Mutating a minibinder against a Catenibacterium HD domain-containing protein

The target is an HD domain-containing protein from Catenibacterium.

Target sequence: MLLMNLFSGHRIDPLHINEDEIYLEDIAHALSLICRGNGHIKYFYSVAQHSLNCAKEAQSRGYSKHVVLSCLFHDASEAYMSDLITPIKKQMKEYQIIEDQLLETIFQAFHIKLKSDEKTIWKEMDHLLLEAELKEMMPLEENRASVTLMSTPDLKEYYYRDIEEEFKVYALQLLEDL

Starting binder sequence: MPRKDLSPEGQAERRRKGRRLLRQVSGDAPKLTPAEEDRAVSLLIDVLDTGSVADRRAFFDYLDEMRRKHR

The predicted pose of the binder on its target:
Amino acid sequence: MLLMNLFSGHRIDPLHINEDEIYLEDIAHALSLICRGNGHIKYFYSVAQHSLNCAKEAQSRGYSKHVVLSCLFHDASEAYMSDLITPIKKQMKEYQIIEDQLLETIFQAFHIKLKSDEKTIWKEMDHLLLEAELKEMMPLEENRASVTLMSTPDLKEYYYRDIEEEFKVYALQLLEDL
Amino acid sequence: MPRKDLSPEGQAERRRKGRRLLRQVSGDAPKLTPAEEDRAVSLLIDVLDTGSVADRRAFFDYLDEMRRKHR
């Protein structure tokens, strides 16, 4: 059995993570230090900042707090498994199975319950924000088609600790009334 | 955001929720005395109410201080 150290100081088996081993501080810290685009974007833009932007778009569209939280946490498995680009991940079925199970456990830990007509909304928000992000920060992609958003995503470069704190506060405010 | 219930019962419920949220942040690490937990919950409630930079700093700095104290 190989254990993983977390920012909180806990040590966990990453292949058998229980709900009671998942903490907001570990997710927020790790996601704020993982760069989007596999590092090929023009400046540092974290998975945490992307997740905030997805959640804020869902919130602007009037979706439930459960949907907004699903957007915020949709990449939270990466706090434990790292960010693996889609073309490579698609060749690794065991990785995808573990990732899907972990994401489900994370949603359970935060009591995120999606109705049947809500289960794909975070994927739609993720797609919209990805397009806006590629247009803004991927080199030589300025001519990509604009997407229509209800929010104005914050795509500037910030110190990672500011985004880490914003992620935690935003999550806590949603979780209070869940 | 739902309206806050300022009655004694509403405030007690708010503090129970605050203790639950505190555990979602960091679990039982650090292990806080009852007085330390009570202060952490009060600081967390301030963050929930305002979201201000000052309140965020007060809460998260307190958790960091408690982690150092209890190592």

All structures and binding outcomes here are computed predictions, not measurements.

The first mutant, G to Y at position 51, is a far poorer predicted binder than the start, which remains the current lead. The binder's G51 sits in a loop and only grazes target Q173. With tyrosine there, the complex cannot be modelled reliably. The loop may need glycine's backbone flexibility, or may lack room for a ring.

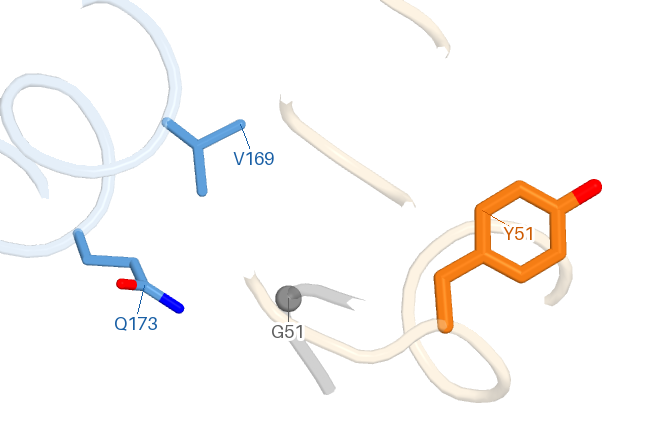
G to Y at position 51, overlaid on the earlier pose, with the old residue gray, the new one orange and target V169 and Q173 blue. In every panel, a dashed line is a polar contact in that particular model; a bond that most other predictions lack is treated as absent in the text.

Changing F to N at position 60 lowers predicted affinity. In binder helix 4, F60 rests against target E165, K168 and V169. Asparagine offers only a hydrogen bond to E165, which probably cannot replace a ring covering the valine and the carbon stretches of two charged side chains.

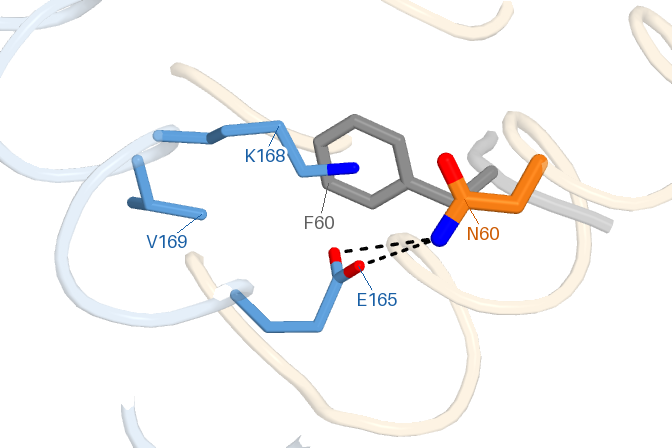
F to N at position 60, with target E165, K168 and V169.

F to Y at position 60 gives a large predicted loss. Tyrosine adds only a hydroxyl, yet no dependable binding arrangement emerges, so there are no new contacts to compare. Together with the asparagine result, this suggests that the site suits a wholly nonpolar side chain.

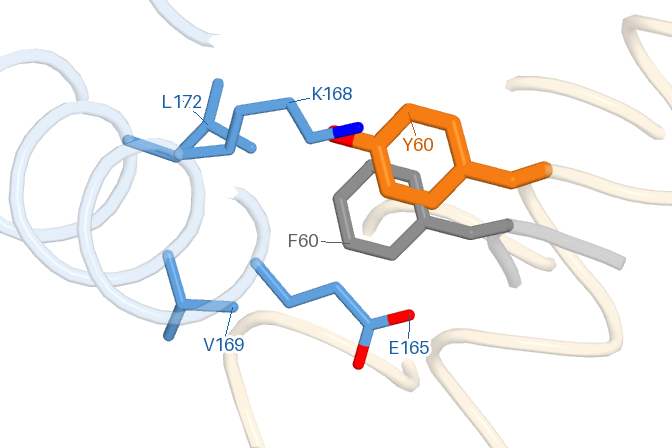
F to Y at position 60, with target E165, K168, V169 and L172.

G to P at position 27 makes a better predicted binder and is carried forward. The glycine, in binder helix 2, hardly reaches target Y23, whereas proline lies against target S8, H10 and Y23. Added nonpolar contact and a stiffer backbone plausibly outweigh the loss of a backbone hydrogen bond between binder V25 and target L24.

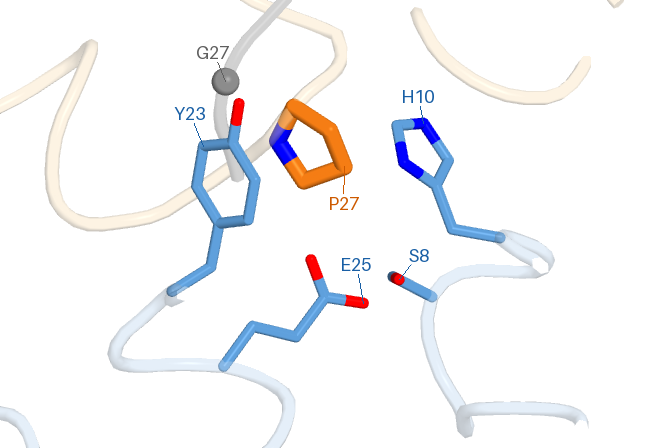
G to P at position 27, with target S8, H10, Y23 and E25.

Combining L to G at position 48 with R to D at position 71 sends predicted affinity far below that of the current lead. In binder helix 3, L48 nestles against target L172, Q173 and E176, while glycine merely brushes E176. At the binder's C-terminus, aspartate gives up the arginine's hydrogen bond to the backbone of target S8. The binder also shifts, and its R14 loses a salt bridge with target E176. Removing the leucine is a likely cause, although the two mutations are not separated here.

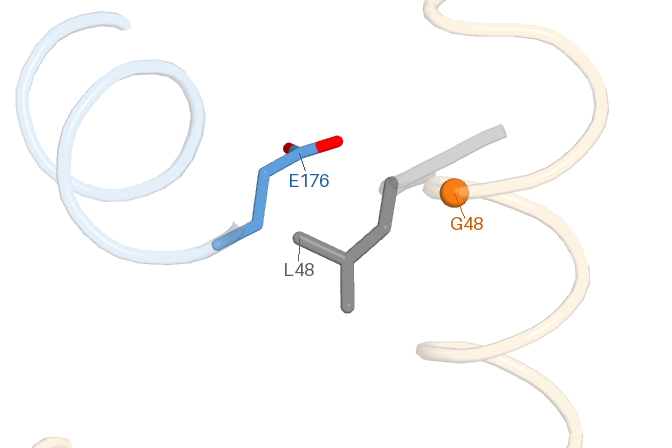
L to G at position 48, with target E176 and the old binder overlaid on the new pose.

R to F at position 71 leaves predicted affinity about the same and is not kept. Phenylalanine also forfeits the hydrogen bond to target S8 and finds no lasting contact. That bond therefore looks dispensable, which adds to the suspicion about position 48 in the previous mutant.

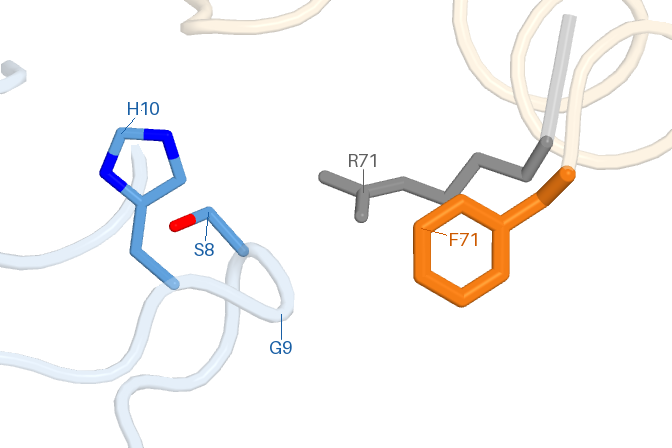
R to F at position 71, with target S8, G9 and H10.

P to M at position 27 plus L to K at position 48 produces a much poorer predicted binder. Methionine keeps the proline's partners, reaches target E25 and makes a backbone hydrogen bond to target H10. Lysine trades the leucine's packing for contact with target L178 and hydrogen bonds to the target backbone at L172, L175 and E176. Binder R14 again loses its salt bridge. A charge may be costly where leucine fits, but either mutation could contribute.

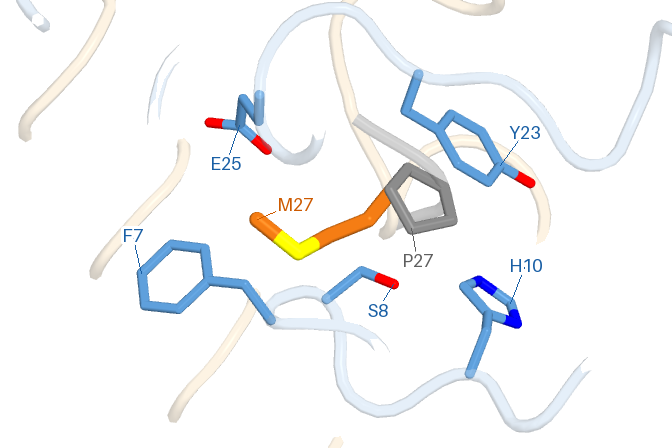
P to M at position 27, with target F7, S8, H10, Y23 and E25.

With V to I at position 47, predicted affinity is essentially unchanged, so valine stays. In binder helix 3, V47 sits against target V169, while the larger isoleucine only skims V169, L172 and Q173. Binder L44 gains contact with target L172 as binder R56 loses contacts with target E165 and E166, and these changes may offset each other.

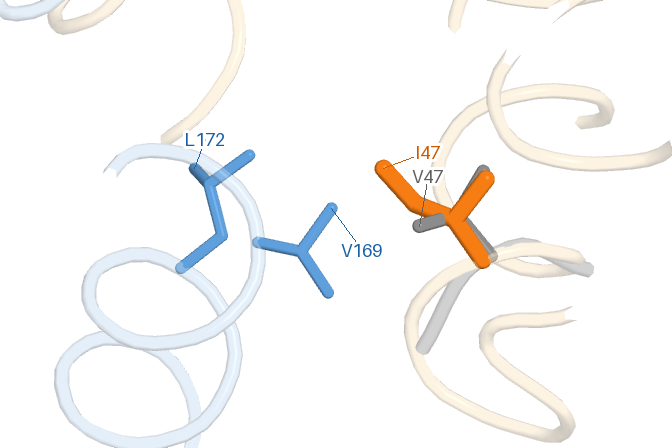
V to I at position 47, with target V169 and L172.

L to M at position 44 together with R to M at position 56 brings neither a predicted gain nor a loss, and the current lead stands. Either side chain at position 44, in binder helix 3, makes only glancing contact with target L172. In helix 4, M56 gives up salt bridges to target E165 and E166 but lies along E165, K168 and V169, so nonpolar contact may substitute for charge pairing.

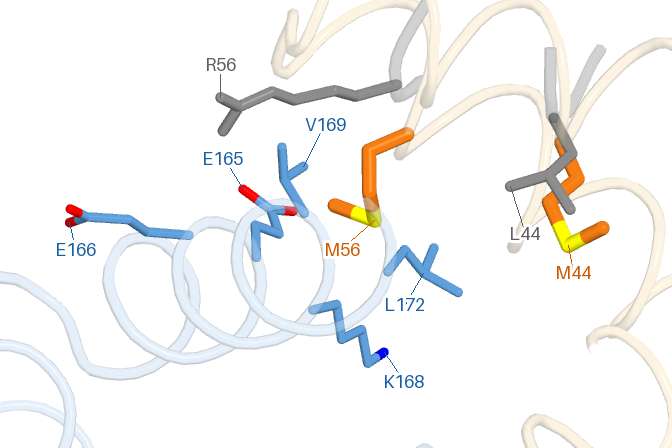
L to M at position 44 and R to M at position 56, with target E165, E166, K168, V169 and L172.

R to A at position 56 is likewise level with the current lead in predicted affinity and is not retained. Alanine loses both salt bridges and scarcely reaches target E165 and V169. The arginine's charge pairs seem to add little overall, as is common when water competes for them.

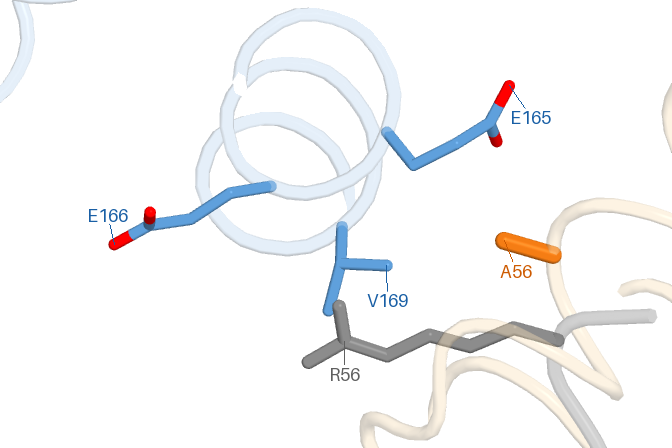
R to A at position 56, with target E165, E166 and V169.

F to D at position 60 leads to far lower predicted affinity. The ring's packing against target E165, K168 and V169 disappears, and a negative charge now sits close to E165. Repulsion on top of lost packing could explain why aspartate fares worse than asparagine.

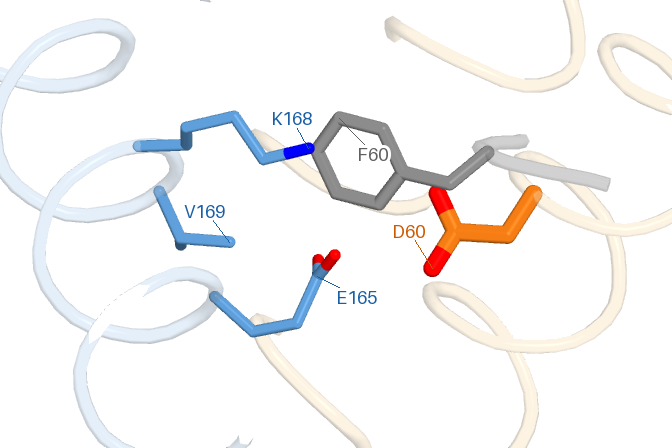
F to D at position 60, with target E165, K168 and V169.

P to A at position 30 yields a predicted gain, and this mutant becomes the current lead. Neither residue holds a contact with the target, so the effect is presumably indirect, with alanine suiting this part of binder helix 2 better than proline. Nearby, binder S26 gains packing and a hydrogen bond with target E25, and binder L48 adds a backbone hydrogen bond to target Q173.

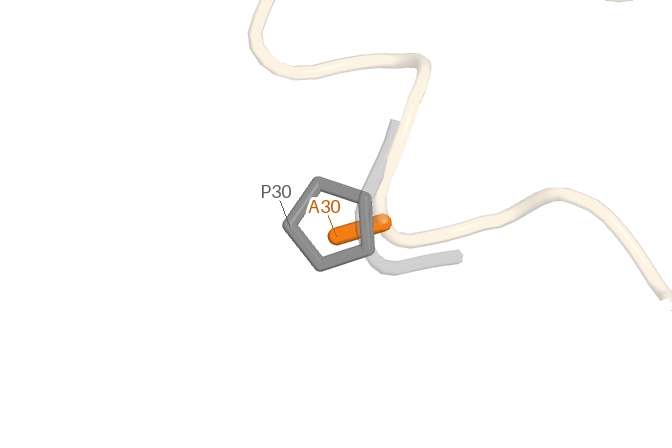
P to A at position 30, with no target residue near enough to draw.

R to Y at position 3 with R to L at position 56 raises predicted affinity, and both mutations are carried forward. Binder position 3 is in a loop with no persistent target contact before or after. Binder L56 drops the salt bridge to target E166 and fits against E165, K168 and V169, while binder L44 settles onto target L172. Leucine plausibly suits this patch, but methionine reaches the same residues in a mutant with no predicted gain, and neither mutation here is tested alone.

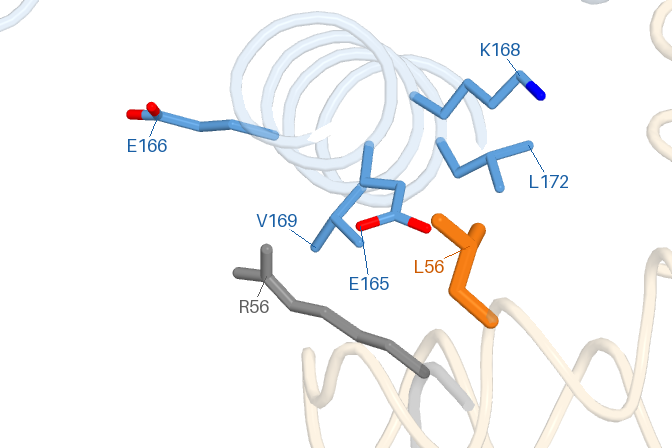
R to L at position 56, with target E165, E166, K168, V169 and L172.

The mutant carrying V to N at position 25 and V to H at position 53 is a poorer predicted binder. In binder helix 1, N25 keeps the backbone hydrogen bond with target E25 and adds a hydrogen bond to target K168. In helix 4, H53 hydrogen bonds to target E165, which the valine only grazes, and leans on E165 and E166. However, binder L21, Q24 and F60 lose packing against target L172, F110 and E25, respectively. The new polar contacts apparently do not make up for that.

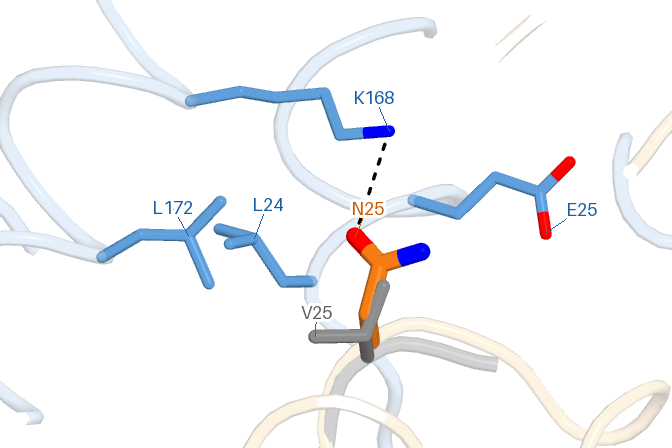
V to N at position 25, with target L24, E25, K168 and L172.

L to Y at position 44 results in a large predicted loss. Both side chains rest on target L172, and packing against target E176 passes from binder L21 to binder R14. These small changes do not explain the size of the drop, though the ring might crowd the binder's own helices.

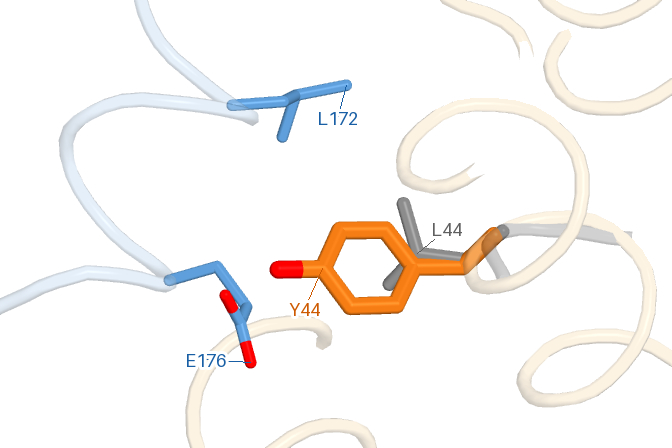
L to Y at position 44, with target L172 and E176.

The best design overall carries R to Y at position 3, G to P at position 27, P to A at position 30 and R to L at position 56. It is a far better predicted binder than the start, with a confidently modelled interface.

Final binder sequence: MPYKDLSPEGQAERRRKGRRLLRQVSPDAAKLTPAEEDRAVSLLIDVLDTGSVADLRAFFDYLDEMRRKHR

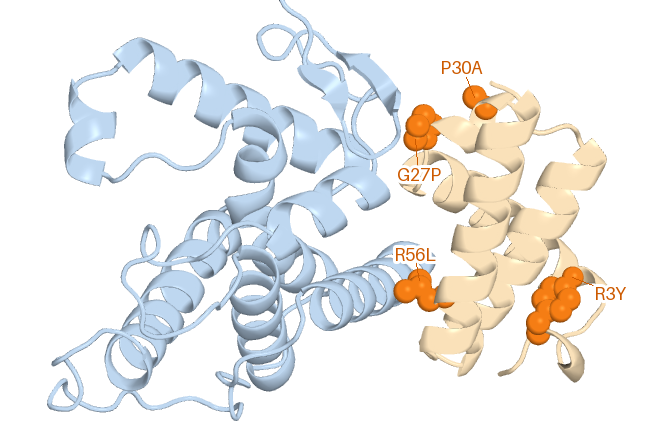
The final complex, with the target pale blue, the binder pale orange and side chains that differ from the start as orange spheres.

The predictions favor nonpolar side chains along the target's helical surface from E165 to E176, especially phenylalanine at binder position 60 and, judging from paired mutations, leucine at 48. Binder L21, L44 and L56 fill out this face, although position 56 is tolerant, and binder R14 pairs with target E176. Beside that face, proline is favored at binder position 27 against target S8 and Y23, with alanine at 30 in indirect support. Binder Q24 and V25 make backbone hydrogen bonds to target L24 and E25, and binder R67 forms a salt bridge with that same glutamate.

The predictions argue against tyrosine at binder position 44 or in place of G51, polar or acidic groups at 60, and probably glycine or lysine at 48. Extra hydrogen bonds bring no predicted gain in these mutants when they come at the expense of nonpolar packing.